Substitutions in a minibinder against a GntR family transcriptional regulator

The starting design is a helical minibinder of 87 residues that rests its second and third helices, and the acidic loop between them, against a GntR family transcriptional regulator from Lactobacillales. All structures and effects are computed predictions, with no laboratory measurement behind them.

Target sequence: MNILLSHKSNKPIYEQIKSQIKNSILSGQLIEGEPLPSIRKLAKDLEVSVITTKRAYEDLEAEGYVTSLVGKGTFVAKQEVGKLKESKIRQIEHHLEIVIEDAQVVGLSLENLQQLLKSKFKEE

Starting design: SNKEAAKIFIELIDIADKRLNKMKDLEERYNFAKRFISNMTELIINMDDDDDDEEEEAYLSEVYDKLDKLYEKYEELQEELEKQKQQ

Predicted complex (target, then binder):
Amino acid sequence: MNILLSHKSNKPIYEQIKSQIKNSILSGQLIEGEPLPSIRKLAKDLEVSVITTKRAYEDLEAEGYVTSLVGKGTFVAKQEVGKLKESKIRQIEHHLEIVIEDAQVVGLSLENLQQLLKSKFKEE
Amino acid sequence: SNKEAAKIFIELIDIADKRLNKMKDLEERYNFAKRFISNMTELIINMDDDDDDEEEEAYLSEVYDKLDKLYEKYEELQEELEKQKQQ
Repeated sequence: MNILLSHKSNKPIYEQIKSQIKNSILSGQLIEGEPLPSIRKLAKDLEVSVITTKRAYEDLEAEGYVTSLVGKGTFVAKQEVGKLKESKIRQIEHHLEIVIEDAQVVGLSLENLQQLLKSKFKEE
Repeated sequence: SNKEAAKIFIELIDIADKRLNKMKDLEERYNFAKRFISNMTELIINMDDDDDDEEEEAYLSEVYDKLDKLYEKYEELQEELEKQKQQ
């Protein structure tokens, strides 16, 4: 599992850890029942505090992505297929609404936004 | 052993929490909590680990829970200190 942290981001480090693990689960890179590293191992590997890692894991468990088993560690939880995908699509729609509002402020047209979107897909 | 280390860490966190509650000065409480949490996270990371299996996680689970509760107090102290400086 590869996690890349940015200290220049406006997101807290634990949010970066959480979102990257969440995306790995949603993409199928981490599957149901697969173990996550121990809190100490991940904190050591990423050079962050154990508190940061613990909070990321707790948030993931609260959102239903992982399950902690006492004495066994943390594992990818059973996912409700479709509901997670629908939730992600709604999140994308919300972000598009914000993009459109900002575009209207600076006078960007639909065609301008389409070209920006095409450019961003090519960079990935 | 990591079990014995975890028991010591729990006692240290409990002692620090009691001491923090008795302190009166807001800035001193903040600095004490900050230094203690930093020191504890360093000790946990630098423990010897011949066997980082399931038993280690179980022993450290309570340590993490107690340390996180102390960190919540640290966050509250930070907020309170910022409010005072804006007055």

On binder helix 2, Ile44 and Ile45 cover target Val50, while Asp49 in the following loop pairs with target Arg40. Helix 3 lays Tyr64 against target Ile39, Val50 and Lys54, and sets Leu67 and Tyr71 against target Ile51. Its acidic residues Glu54, Asp65, Asp68 and Glu75 form salt bridges with the target's basic Lys72, Lys54 and Arg55.

1. The change is p.Asp51Pro/p.Tyr64Leu, and the predicted hold on the target is looser. Binder Asp51 has no stable partner on the target, whereas Tyr64 spans target Ile39, Val50 and Lys54. The mutant cannot be placed reliably. Leucine may be too small to replace the ring, but proline could also distort the loop. The starting design remains the running best.

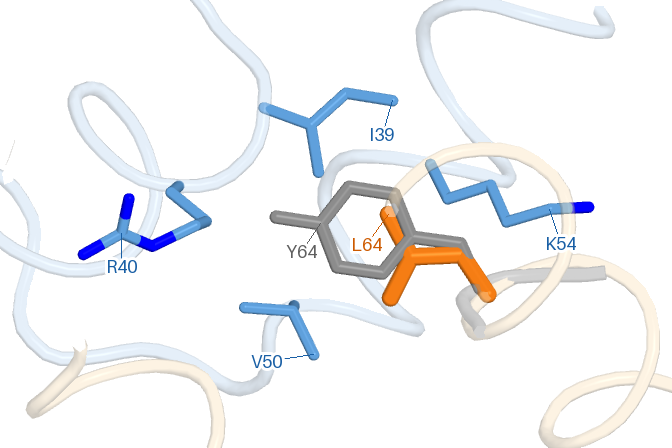
The p.Tyr64Leu site is shown with the old side chain in gray, the new one in orange, and target Ile39, Arg40, Val50 and Lys54 in blue. Here and below, any dashes link polar atoms that lie close in one sampled model; only those that persist from model to model count as bonds in the text.

2. According to the structural model, p.Ile45Leu/p.Tyr71Gln increases binding. Binder Leu45 meets target Ala43, Lys44 and Val50 just as isoleucine does, and Gln71 keeps target Ile51 while giving up the tyrosine's contact with Arg55. These contacts do not explain the gain, although leucine's greater preference for helices may contribute. Both substitutions are carried forward.

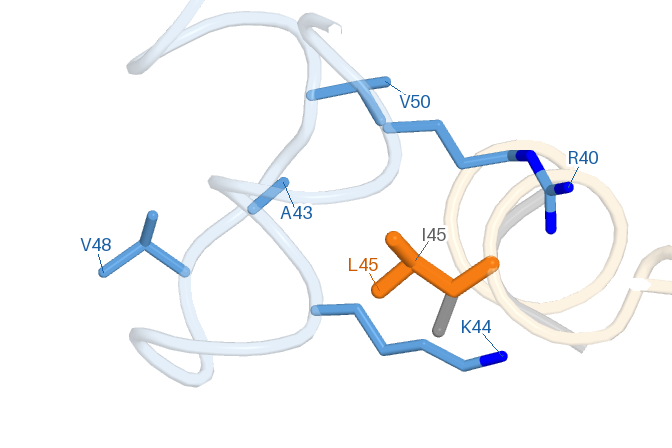
The p.Ile45Leu site is shown with target Arg40, Ala43, Lys44, Val48 and Val50.

3. The p.Gln84Leu mutant and the running best are predicted to bind about equally. Near the end of binder helix 3, neither side chain makes lasting contact with the target, so the added hydrophobic surface presumably has nothing to cover. Gln84 stays.

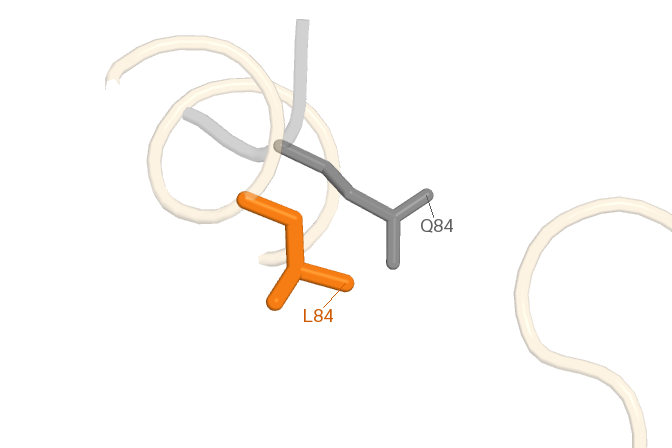
The p.Gln84Leu site is shown, with no target residue near enough to draw.

4. With p.Thr41Asn, the modelled interaction is reinforced. On binder helix 2, threonine only grazes target Ser49, Val50 and Ile51, whereas asparagine rests on Ser49 and hydrogen bonds to the backbone of Val50. Its amide probably has the reach to satisfy a polar group beside this hydrophobic patch. Elsewhere, binder Glu56 gains a salt bridge to target Arg40, and some packing on target Gly71 and Lys54 is lost. Asn41 is kept.

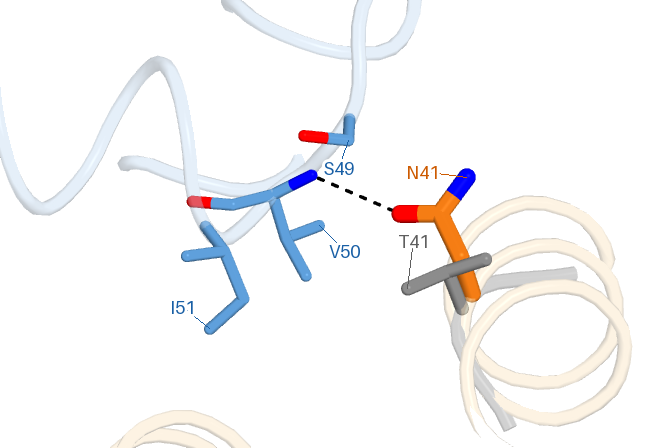
The p.Thr41Asn site is shown with target Ser49, Val50 and Ile51.

5. Introducing p.Asp53Gln/p.Gln71Phe leaves predicted affinity about where it is. Binder loop position 53 trades a glancing contact with target Lys41 for one with Ser38. Phe71 retains target Ile51 and also reaches Arg55, yet the pair brings no benefit, which suggests that a ring is unnecessary here. Neither is adopted.

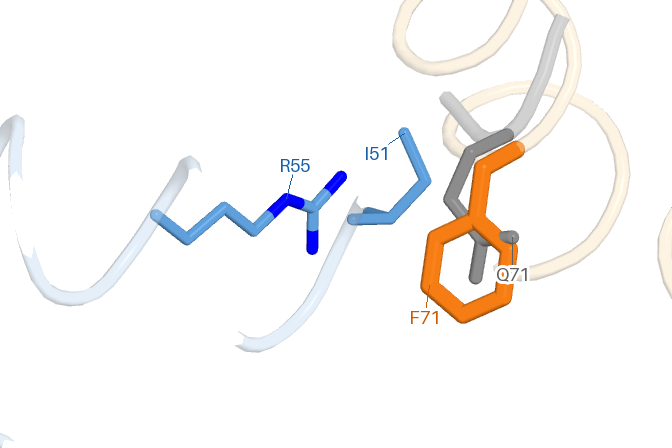
The p.Gln71Phe site is shown with target Ile51 and Arg55.

6. The prediction places p.Glu57Gly/p.Ala58Arg/p.Glu72Thr above the running best. All three lie on binder helix 3. Gly57 gives up the glutamate's contact with target Ser38 and its hydrogen bond to the Ile39 backbone. However, Arg58 lies against target Val70, where alanine merely brushes Gly71, and Thr72 turns a marginal contact with target Arg55 into a hydrogen bond. The loop also changes partners, with binder Asp50 replacing Asp49 in the salt bridge to target Arg40, while binder Glu54 loses its bridge to target Lys72. No single substitution can be credited, and all three are carried forward.

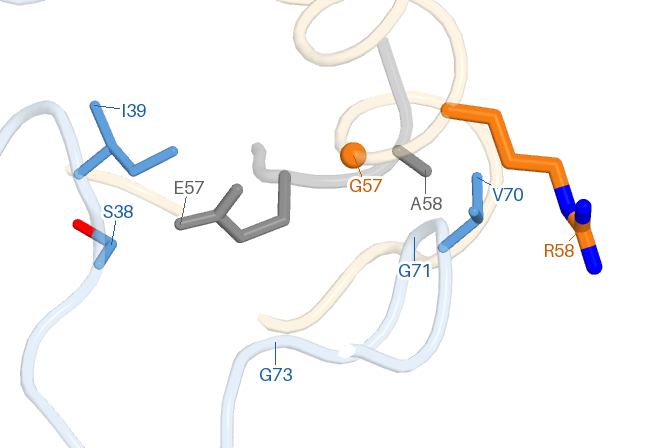
The p.Glu57Gly/p.Ala58Arg sites are shown with target Ser38, Ile39, Val70, Gly71 and Gly73.

7. The change is p.Ile44Gln/p.Asp48Tyr/p.Asp68Val, and the computed hold is far looser. In the running best, Ile44 lies on target Arg40 and Val50, Asp48 makes a backbone hydrogen bond to Arg40, and Asp68 pairs with target Lys54 and Arg55. The mutant has no dependable bound arrangement. Making a hydrophobic contact polar and removing a paired charge are both plausible causes, as is a bulky ring in the loop. All three are discarded.

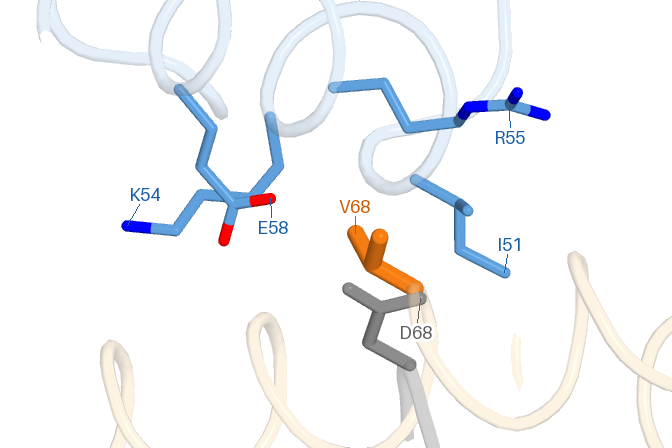
The p.Asp68Val site is shown with target Ile51, Lys54, Arg55 and Glu58.

8. In the model, p.Glu54Asp decreases binding. Binder Glu54 lies along target Gly71 and Lys72, but aspartate, one methylene shorter, scarcely reaches Gly71. Loop contacts around target Arg40 also shift. Because the charge is unchanged, length appears to matter here. Glu54 stays.

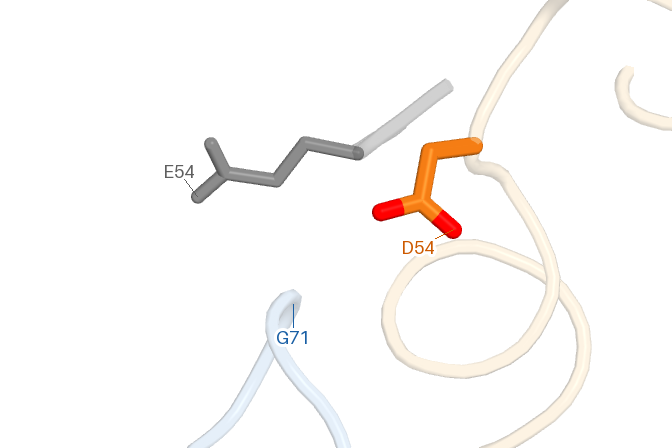
The p.Glu54Asp site is shown beside target Gly71, with the old binder laid onto the new pose.

9. Set against the running best, the p.Glu11Lys mutant is expected to bind about the same. Position 11 on binder helix 1 has no persistent target contact with either charge, which probably explains why the reversal is tolerated. It is not retained.

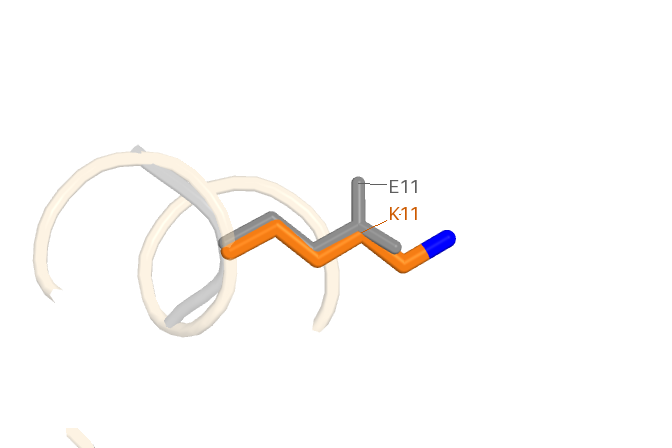
The p.Glu11Lys site is shown, with no target residue within drawing range.

10. With p.Ile44Asp/p.Tyr64Glu/p.Asp68Gln, the predicted interaction is severely undermined. Binder Ile44 and Tyr64 both cover target Val50, and carboxylates would be costly to bury there. Gln68 also lacks the charge that pairs with target Lys54 and Arg55. These reasons are inferred, since the mutant yields no trustworthy complex, but they suggest that a basic target does not welcome acid everywhere. The running best stands.

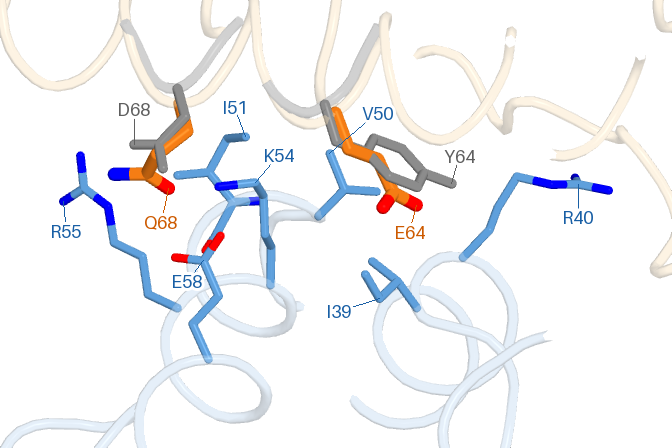
The p.Tyr64Glu/p.Asp68Gln sites are laid onto the earlier design's pose, among target residues including Ile39, Val50, Lys54 and Arg55.

11. Introducing p.Asp49Phe/p.Glu54Gln/p.Leu67Met lowers predicted affinity. Binder Phe49 gains packing and a backbone hydrogen bond with target Arg40, which aspartate only skims. Gln54 still meets target Gly71 and Lys72, and Met67 still meets target Ile51, so the direct contacts do not explain the decline. Lost negative charge may matter, as may the loss of neighbouring contacts such as binder Leu45 with target Ala43. The mutant is set aside.

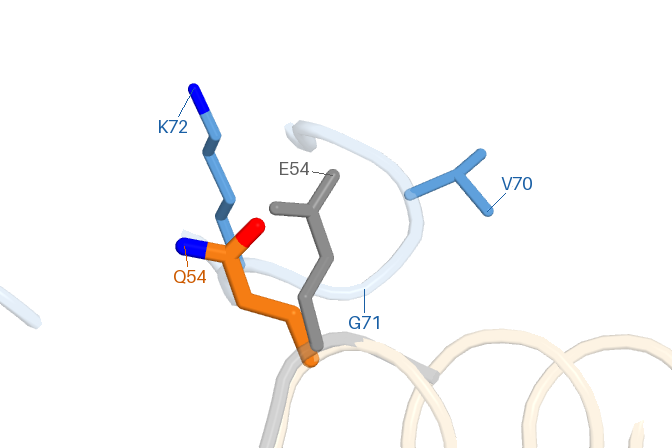
The p.Glu54Gln site is shown with target Val70, Gly71 and Lys72.

12. The computation places p.Asp48Phe/p.Gln71Ile far below the running best. Binder Phe48 keeps the backbone hydrogen bond to target Arg40 and adds packing there, while Ile71, like glutamine, touches target Ile51. However, binder Ile44 and Met47 lose contacts with Arg40. The ring may displace these neighbours, although a cost from the β-branched isoleucine in helix 3 cannot be excluded. Neither is kept.

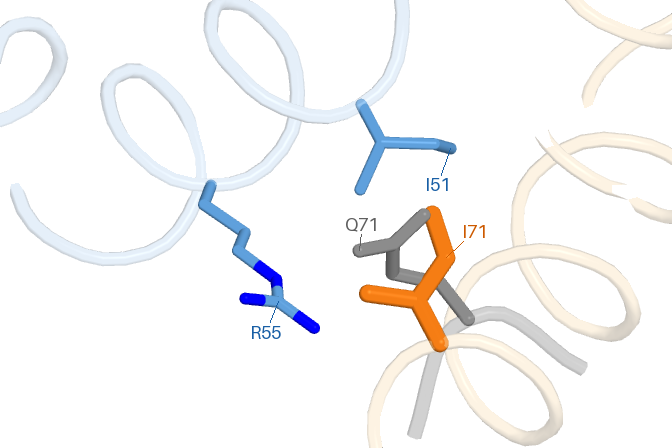
The p.Gln71Ile site is shown with target Ile51 and Arg55.

13. The change is p.Asp49Gly, and the modelled hold is neither tighter nor looser. Binder Asp49 only brushes target Arg40 and Lys44. Glycine makes a backbone hydrogen bond to Arg40, while binder Asp50 loses its links to target Ser38 and Arg40, so gain and loss may balance. Asp49 stays.

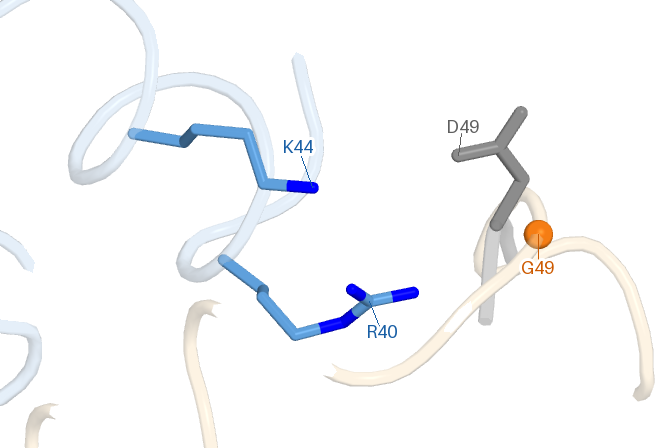
The p.Asp49Gly site is shown with target Arg40 and Lys44.

14. According to the model, p.Ala6Leu/p.Asp48Pro/p.Lys69Arg leaves binding essentially unaffected. Binder positions 6 and 69 have no regular target partner before or after. Pro48 preserves the backbone hydrogen bond to target Arg40, and binder Asp49 takes over the salt bridge from Asp50. The carboxylate at position 48 therefore seems dispensable. The running best is unchanged.

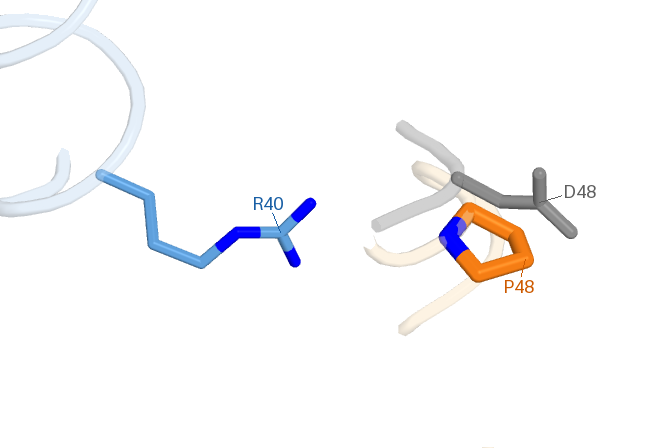
The p.Asp48Pro site is shown with target Arg40.

15. Compared with the running best, the p.Asn41Leu/p.Leu45Pro/p.Asp68Gly mutant is predicted to bind far more weakly. No reliable placement emerges, and each substitution could contribute. Leucine cannot reproduce the asparagine's hydrogen bond to target Val50. Proline probably disrupts binder helix 2 where it meets target Ala43, Lys44 and Val50, and glycine removes the carboxylate serving target Lys54 and Arg55. None is carried forward.

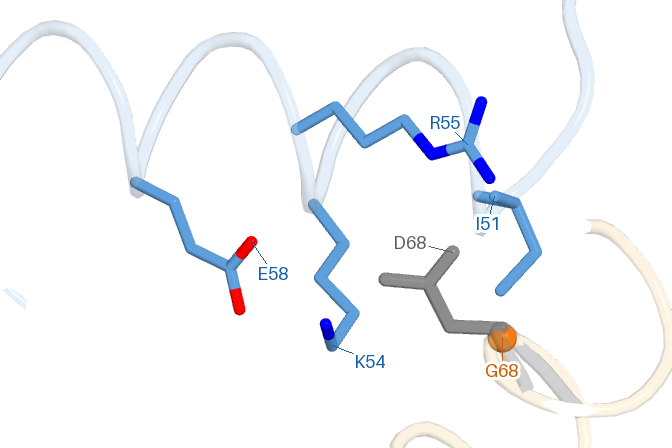
The p.Asp68Gly site is laid onto the earlier design's pose, beside target Ile51, Lys54, Arg55 and Glu58.

16. With p.Asn2Gln, the computed interaction is undermined. Asn2 on binder helix 1 lightly touches target Arg40, whereas glutamine has no consistent contact. Binder Ile44 trades its packing on Arg40 for a backbone hydrogen bond, Asp48 loses its own bond to that residue, and Asp49 gains a salt bridge. Similar shifts are tolerated in other mutants, so the contacts offer no clear explanation. Asn2 stays.

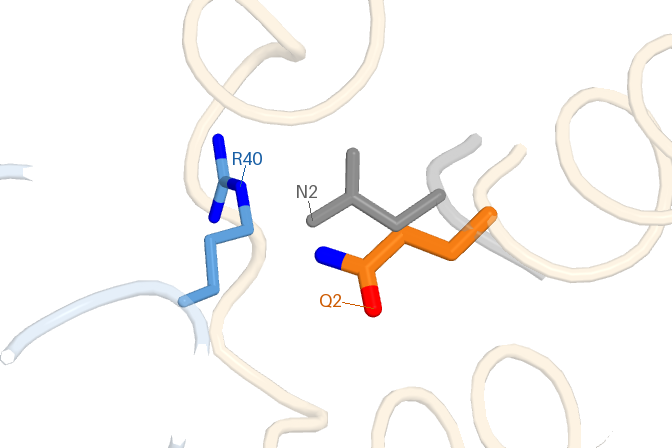
The p.Asn2Gln site is shown with target Arg40.

The best design overall is mutant 6, which carries p.Thr41Asn/p.Ile45Leu/p.Glu57Gly/p.Ala58Arg/p.Tyr71Gln/p.Glu72Thr. Its interface is modelled with confidence, and it is predicted to bind far better than the starting design.

Final design: SNKEAAKIFIELIDIADKRLNKMKDLEERYNFAKRFISNMNELILNMDDDDDDEEEGRYLSEVYDKLDKLQTKYEELQEELEKQKQQ

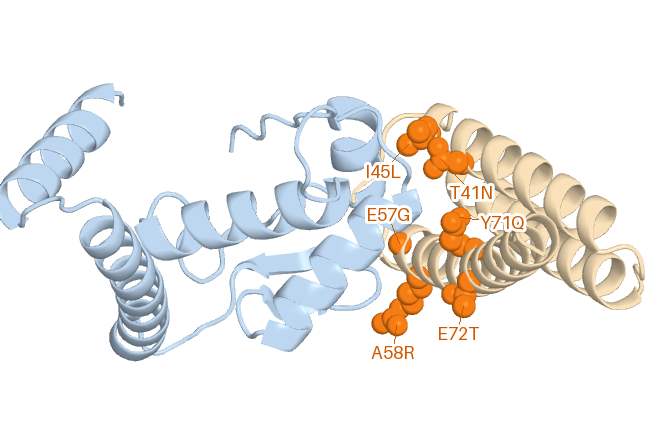
The final complex is shown with the target in pale blue, the binder in pale orange, and side chains that differ from the start as orange spheres.

The predictions favor a hydrophobic centre with well-placed polar groups around it. Binder Ile44, Leu45, Tyr64 and Leu67 cover the target patch formed by Ile39, Ala43, Val50 and Ile51. Beside it, Asn41 bonds to the target backbone and is the only improvement isolated by a single substitution. Along helix 3, the favored design offers Asp65, Asp68 and Glu75 to target Lys54 and Arg55, and glutamate suits position 54 better than the shorter aspartate. Binder Arg58, Gln71 and Thr72 meet target Val70, Ile51 and Arg55 respectively, although their support comes only from combined substitutions. The loop surrounds target Arg40 with backbone hydrogen bonds and a carboxylate whose exact position can vary.

The predictions disfavor mutants that put polar or charged residues at binder position 44, remove the ring at 64 or the charge at 68, place proline at 45, or add aromatic residues at 48 or 49, though each of these is tested only alongside other changes. Substitutions away from the interface, such as those at 11 and 84, bring no predicted gain.